# Swapping antibody side chains against mouse RNA-binding protein 12B-A

An arginine stands out from a highly charged loop of mouse RNA-binding protein 12B-A (Rbm12b1), surrounded in the modelled complex by acidic and aromatic side chains of an antibody Fv. Here we compare variants of that Fv, each against the running best. Every structure and outcome is predicted, and no binding measurement enters the story.

Target sequence: FYVHLKNLSLNTNKRDLRNLFRDTDLTNDQIKFVYKDERRTRYAFVMFKNQKDYNTALGLHKTVLQYRPVLIDPVSR

Starting Fv: VH: QVQLVQSGAEVKKPGASVKVSCKGSGYEFHDYHMHWVRQAPGQRLEWIGEINPSSGWTKYNQKFKGRVTLTVDISASTAYMELSSLRSEDTAVYYCARDEGSYDAFDIWGQGTLVTVSS VL: DVVMTQSPLSLPVTPGEPASISCRSSQSLVYSDDNTYLNWYLQKPGQSPQLLIYGVSNRFSGVPDRFSGSGSGTDFTLKISRVEAEDVGVYYCMQKTRFPYTFGQGTKVEIK

Predicted starting complex, target first:
Amino acid sequence: FYVHLKNLSLNTNKRDLRNLFRDTDLTNDQIKFVYKDERRTRYAFVMFKNQKDYNTALGLHKTVLQYRPVLIDPVSR
Amino acid sequence: QVQLVQSGAEVKKPGASVKVSCKGSGYEFHDYHMHWVRQAPGQRLEWIGEINPSSGWTKYNQKFKGRVTLTVDISASTAYMELSSLRSEDTAVYYCARDEGSYDAFDIWGQGTLVTVSS
Amino acid sequence: DVVMTQSPLSLPVTPGEPASISCRSSQSLVYSDDNTYLNWYLQKPGQSPQLLIYGVSNRFSGVPDRFSGSGSGTDFTLKISRVEAEDVGVYYCMQKTRFPYTFGQGTKVEIK
Repeated sequence: FYVHLKNLSLNTNKRDLRNLFRDTDLTNDQIKFVYKDERRTRYAFVMFKNQKDYNTALGLHKTVLQYRPVLIDPVSR
Repeated sequence: QVQLVQSGAEVKKPGASVKVSCKGSGYEFHDYHMHWVRQAPGQRLEWIGEINPSSGWTKYNQKFKGRVTLTVDISASTAYMELSSLRSEDTAVYYCARDEGSYDAFDIWGQGTLVTVSS
Repeated sequence: DVVMTQSPLSLPVTPGEPASISCRSSQSLVYSDDNTYLNWYLQKPGQSPQLLIYGVSNRFSGVPDRFSGSGSGTDFTLKISRVEAEDVGVYYCMQKTRFPYTFGQGTKVEIK
């Protein structure tokens, strides 16, 4: 169960995402920031181990994190 | 409103250094990479380098490596470009440009700073 | 370095008529993520550059819909469907796929 995070602050870290998804069972190895040529992008992928946590995460779509609404989209695969 | 305001024009002799400032306002300064681009008279735009204000990470066009240094002062929301060992061919308008990050494009540009290198 | 070549370098146009600007890269601009980082900028007389198009074909916010970008791989085109007086200036393509980032020579669009 994967979600695609968009519009992240370039300063968002894995702790910030664990706090955003605090109602899920999320660990750092489930979070992958997207890079281009060693540069952080505003994208990340997060894997959830079960449907309940995945649905919880999708419900946080447009939650503001570090002054930016985080876009949270399902990933098919 | 989002703005980048650069320091004024400079006249330098060959062998000197110049430091151009670029103050950002109206946005979270540390959340965007800053790029520097120059345009010599009648020439195309030329990318100099970029800096991540939060980490200090830099990438330079190898053409300028060893002569250019990019820095930031986050508390002043200001980026700096210092170019050393100036030559007459460094005469150009120098621009700072904000990297939006989601588009991978320069969405806001400074007004430009003319640097003239002459004996 | 990726060499960006524009054609034509000078483009006199009559207001209300279409204009087309070609940009060719010396290498494919497709990055390993399958995105193409090709942008278009306009530098109006006496001004700094402004973003028109990013990612080949996406209009930046506030850019009129008479501007469109297309292309793939190494060949790209900017079109202006009906040129207006405010469109005069120098148009640059730019690649952001590979370091160092490089610009085309520019195409000067002016009213005949």

Binder residues carry H: or L: for the heavy or light chain, and target residues, including that arginine, Arg39, have no prefix. Numbering runs sequentially along each chain rather than following an antibody scheme.

## Step 1: H:Glu50Tyr

Problem: Is the H:Glu50Tyr variant a stronger binder?

Solution: No, it is predicted to be far weaker. H:Glu50, in CDR-H2, forms a salt bridge with Arg39, which a bulky, neutral tyrosine cannot do. The variant has no reliable pose, so blaming the lost charge is an inference. The glutamate stays.

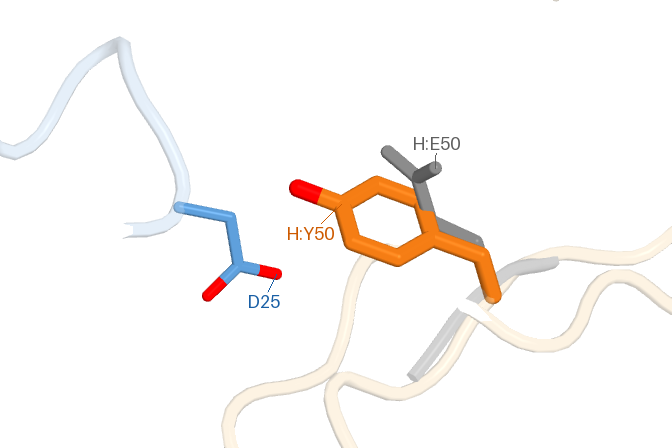
H:Glu50Tyr near target Asp25, with the old binder laid onto the new pose; close-ups show the old side chain gray, the new one orange and target residues blue. Here and below, any dashes link polar atoms that lie close in one sampled model; only those that persist from model to model count as bonds in the text.

## Step 2: H:His33Phe

Problem: Compare H:His33Phe with the running best: which binds more tightly?

Solution: Neither; the predictions look equivalent. H:His33, in CDR-H1, rests against Arg39, and phenylalanine reaches Leu10 as well. Elsewhere, H:His30 gains a hydrogen bond to Asn11 and H:Trp57 meets Glu38, but hydrogen bonds to Arg42 and Arg68 disappear. Gains and losses may cancel, and the swap is dropped.

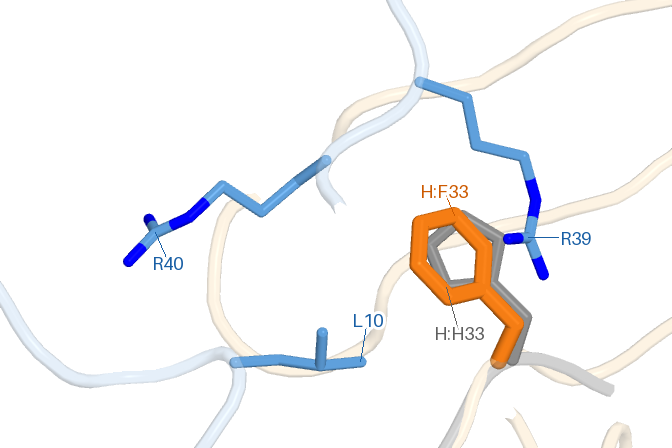
H:His33Phe with target Leu10, Arg39 and Arg40.

## Step 3: H:His33Tyr

Problem: Will H:His33Tyr let the binder engage the target more strongly?

Solution: Yes, more strongly, as modelled. Like phenylalanine, tyrosine keeps the Arg39 contact and adds Leu10, but it also hydrogen-bonds to the Arg40 backbone. H:Trp57 again meets Glu38, and the L:Thr97 backbone bonds to Lys36. Since the ring alone brings no gain, the hydroxyl probably makes the difference. This becomes the running best.

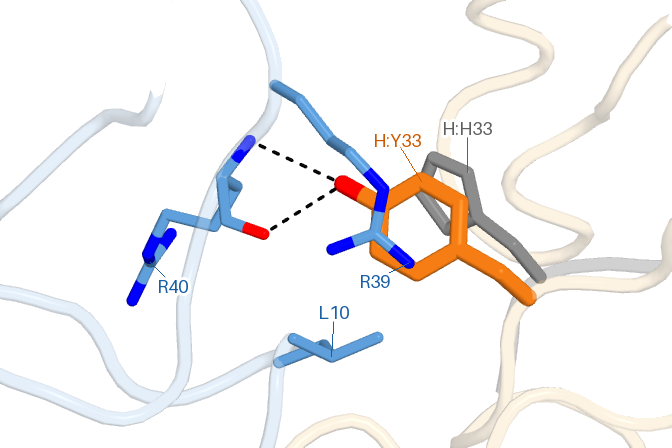
H:His33Tyr with target Leu10, Arg39 and Arg40.

## Step 4: H:His30Trp

Problem: After H:His30Trp, does the binder attach better than before?

Solution: No, it is expected to attach about as before. H:His30, in CDR-H1, only grazes Asn11. Tryptophan lies against both Asn11 and Tyr67, while the H:Glu100 backbone loses its hydrogen bond to Arg42. The extra surface apparently buys no net advantage, so the swap is left behind.

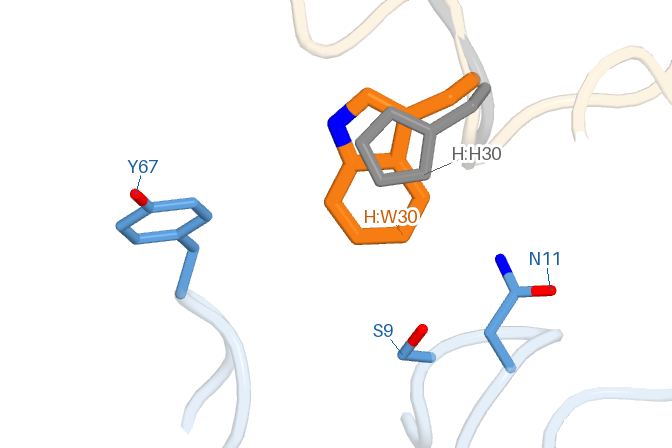
H:His30Trp with target Ser9, Asn11 and Tyr67.

## Step 5: L:Lys96Tyr

Problem: Rank L:Lys96Tyr against the running best: which binds more strongly?

Solution: Neither; computed binding is about equal. L:Lys96, in CDR-L3, hydrogen-bonds to Lys36 through its backbone but puts a positive charge near Arg39. Tyrosine keeps the backbone bond and replaces the like charge with a hydrogen bond to Arg39. However, the H:Asp104 salt bridge to Arg39 goes, as do hydrogen bonds to Asp37 and Tyr43, perhaps offsetting the benefit. The swap is not kept.

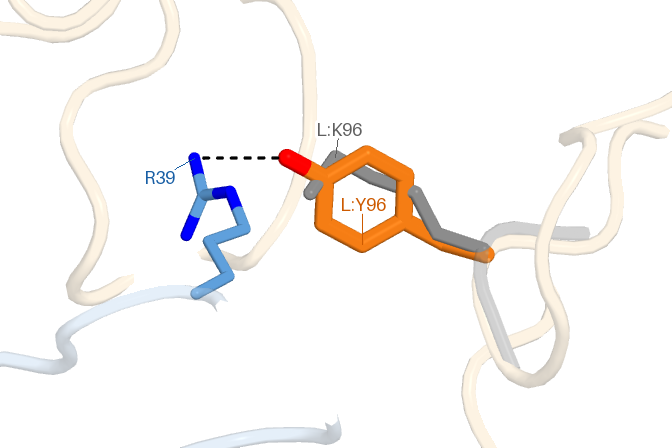
L:Lys96Tyr with target Arg39.

## Step 6: H:His30Ser

Problem: How is binding affected by H:His30Ser?

Solution: Positively, according to the prediction. Where histidine merely brushes Asn11, serine forms a hydrogen bond, although the H:Ser102 backbone loses its bond to Tyr43. Taken with the tryptophan result, this suggests that a well-placed polar group matters more here than bulk. Serine joins H:Tyr33 in the running best.

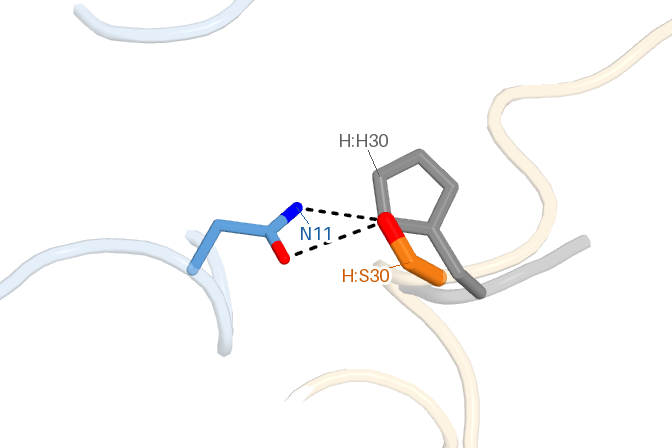
H:His30Ser with target Asn11.

## Step 7: H:Asp99Trp

Problem: Does H:Asp99Trp make a stronger binder?

Solution: No, predicted binding is much weaker. H:Asp99, in CDR-H3, is another salt-bridge partner of Arg39. Tryptophan removes the charge and demands far more room. Either could be responsible, but the modelled pose is too uncertain to tell. The aspartate stays.

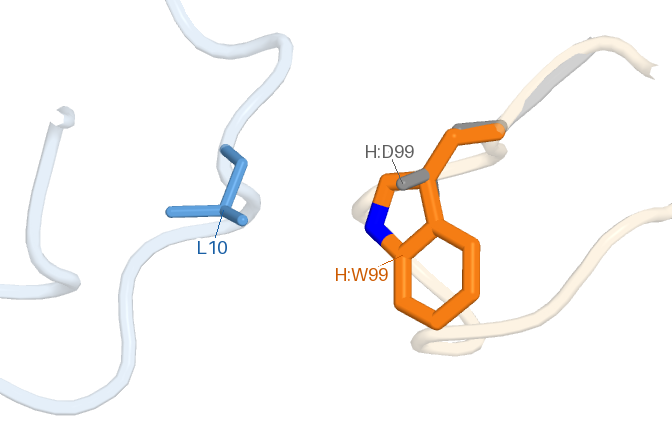
H:Asp99Trp near target Leu10, with the old binder laid onto the new pose.

## Step 8: L:Phe99Glu

Problem: Which binds more tightly, the L:Phe99Glu variant or the running best?

Solution: The running best, by a wide predicted margin. At this stage L:Phe99, in CDR-L3, makes only glancing contact with Arg39. An acid near an arginine might seem attractive, yet the variant yields no dependable pose. The ring may help shape the binding loops, though its contacts don't explain so large a drop. The swap is discarded.

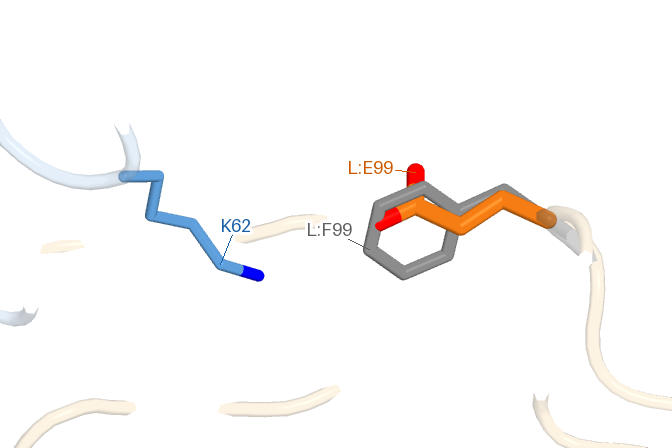
L:Phe99Glu near target Lys62, with the old binder laid onto the new pose.

## Step 9: H:Asn52Gln

Problem: Will H:Asn52Gln make the binder engage more strongly?

Solution: No, about as strongly in the model. This CDR-H2 swap lengthens an amide side chain by one carbon, and both versions just skim Leu10 and Arg40. The running best is unchanged.

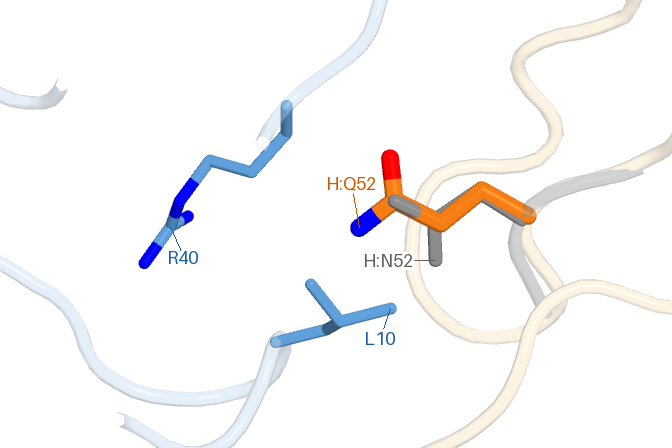
H:Asn52Gln with target Leu10 and Arg40.

## Step 10: L:Phe99Tyr

Problem: Does the binder attach better after L:Phe99Tyr?

Solution: Yes, it is predicted to attach slightly better. Tyrosine preserves the aromatic ring that glutamate lacks and lightly touches Asp37 as well as Arg39, while H:Glu50 loses some packing against Arg39. These contacts offer no clear reason for the small gain, but the swap is carried forward.

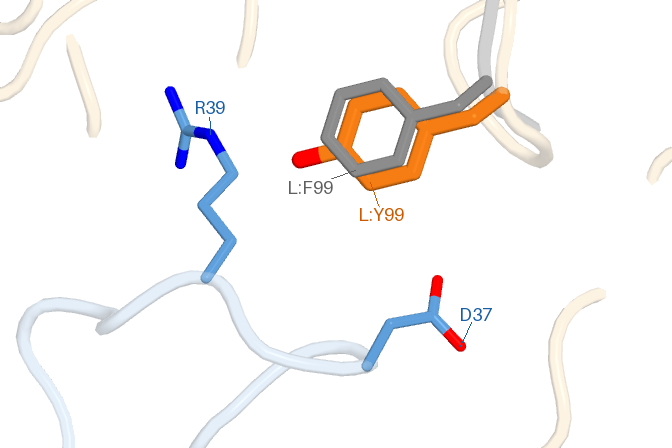
L:Phe99Tyr with target Asp37 and Arg39.

## Step 11: H:Ser102Tyr/L:Lys96Gly

Problem: Rank H:Ser102Tyr/L:Lys96Gly against the running best: which binds more strongly?

Solution: The variant appears stronger in the prediction. H:Ser102, in CDR-H3, hardly reaches Asn7, Arg42 and Arg68, whereas tyrosine hydrogen-bonds to Asn7 and settles against Arg42 and Tyr43. L:Gly96 removes the positive charge beside Arg39 and keeps the backbone bond to Lys36. That target lysine also gains a salt bridge with H:Asp104 and loses its bond to the L:Thr97 backbone.

Better packing and less repulsion are both plausible causes, but neither swap is tested alone, so neither can claim the credit. Both are kept.

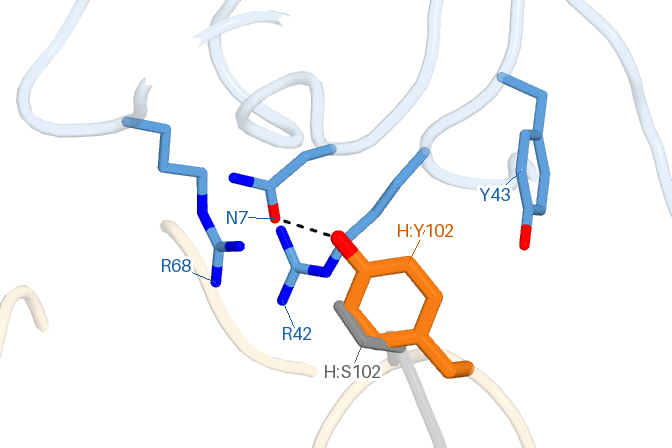
H:Ser102Tyr with target Asn7, Arg42, Tyr43 and Arg68.

## Step 12: H:Asp31Gln

Problem: How does H:Asp31Gln affect binding?

Solution: Negatively, as computed. H:Asp31, in CDR-H1, forms salt bridges with Arg42 and Arg68 and hydrogen-bonds to Ser9 and the Leu10 backbone. Glutamine retains the Ser9 contacts and its own backbone bond to Arg42, but gives up the salt bridges and the Leu10 bond. H:Ser30, H:Tyr32 and H:Tyr102 lose hydrogen bonds too, suggesting that the aspartate organizes this whole patch. It stays.

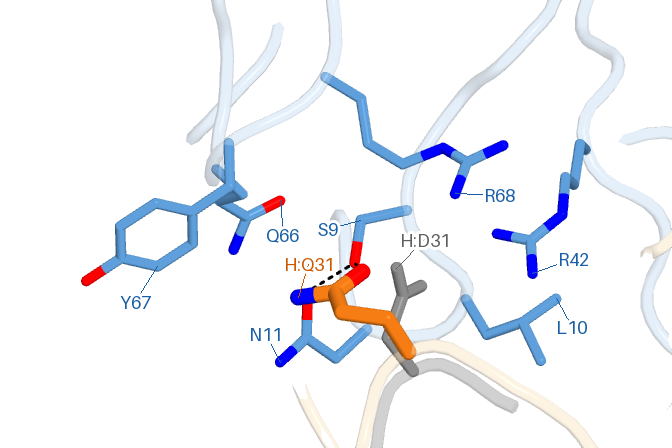
H:Asp31Gln with target residues including Ser9, Leu10, Arg42 and Arg68.

## Step 13: H:Tyr32Glu

Problem: Is the H:Tyr32Glu variant a stronger binder?

Solution: No, it is modelled as weaker. H:Tyr32, in CDR-H1, hydrogen-bonds to Arg68, while glutamate forms salt bridges with Arg42 and Arg68, so the contacts alone don't explain the loss. Perhaps the ring supports the loop, or burying another acid beside H:Asp31 costs too much. The tyrosine is retained.

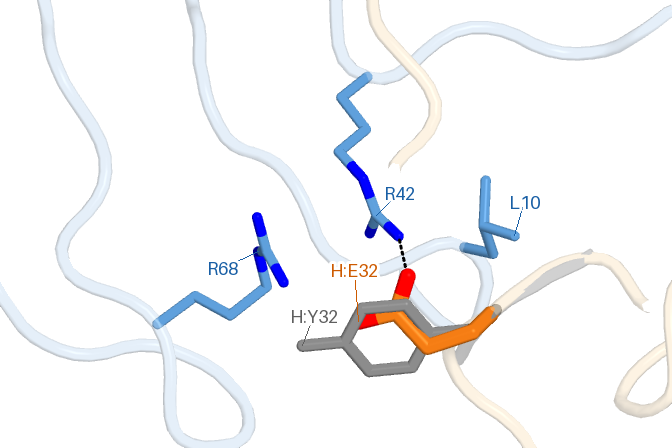
H:Tyr32Glu with target Leu10, Arg42 and Arg68.

## Step 14: H:Tyr33Asp

Problem: Compare H:Tyr33Asp with the running best: which binds more tightly?

Solution: The running best is predicted to bind far more tightly. H:Tyr33 lies against Leu10 and Arg39 and bonds to the Arg40 backbone. Aspartate is probably too short for either job and adds charge near the existing acids, though there is no trustworthy pose to confirm this. The swap is dropped.

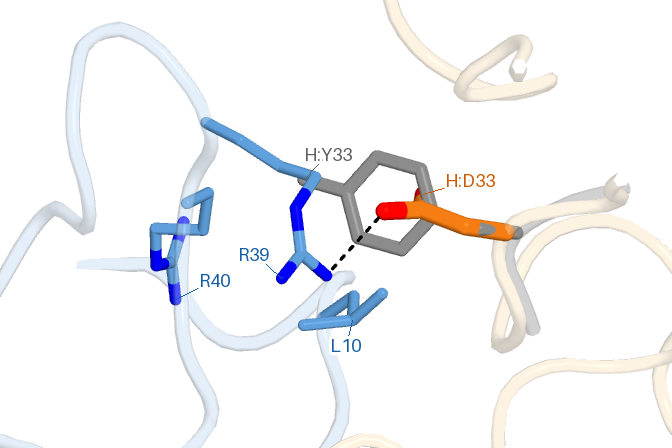
H:Tyr33Asp near target Leu10, Arg39 and Arg40.

## The final design

The best design overall comes from step 11 and carries H:His30Ser/H:His33Tyr/H:Ser102Tyr/L:Lys96Gly/L:Phe99Tyr. It is predicted to bind far better than the start, with a confidently modelled interface.

Final Fv: VH: QVQLVQSGAEVKKPGASVKVSCKGSGYEFSDYYMHWVRQAPGQRLEWIGEINPSSGWTKYNQKFKGRVTLTVDISASTAYMELSSLRSEDTAVYYCARDEGYYDAFDIWGQGTLVTVSS VL: DVVMTQSPLSLPVTPGEPASISCRSSQSLVYSDDNTYLNWYLQKPGQSPQLLIYGVSNRFSGVPDRFSGSGSGTDFTLKISRVEAEDVGVYYCMQGTRYPYTFGQGTKVEIK

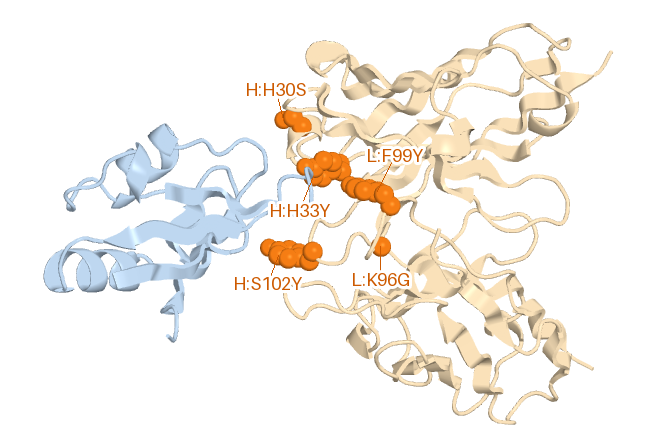
The final complex, with the target pale blue, the binder pale orange and side chains that differ from the start as orange spheres.

## What this target wants from a binder

The predictions favor acids at particular places on this basic surface: H:Glu50, H:Asp99 and H:Asp104 around Arg39, and H:Asp31 facing Arg42 and Arg68.

Around those acids, they favor aromatic rings, often with a hydroxyl. H:Tyr33 is the clearest case, combining packing with a bond to the target backbone. H:Tyr32 holds Arg68, and tyrosine has a slight edge over phenylalanine at L:99. H:Trp57, L:Tyr31 and L:Tyr37 line the loop from Lys36 to Arg39, although no swap tests them. A small hydrogen-bonding residue suits H:30, and H:Tyr102 with L:Gly96 is favored as a pair.

The predictions argue against neutralizing the acids at H:31, H:50 or H:99, and against trading the rings at H:32, H:33 or L:99 for more acids. Even among so many arginines, negative charge appears to help only where it fits.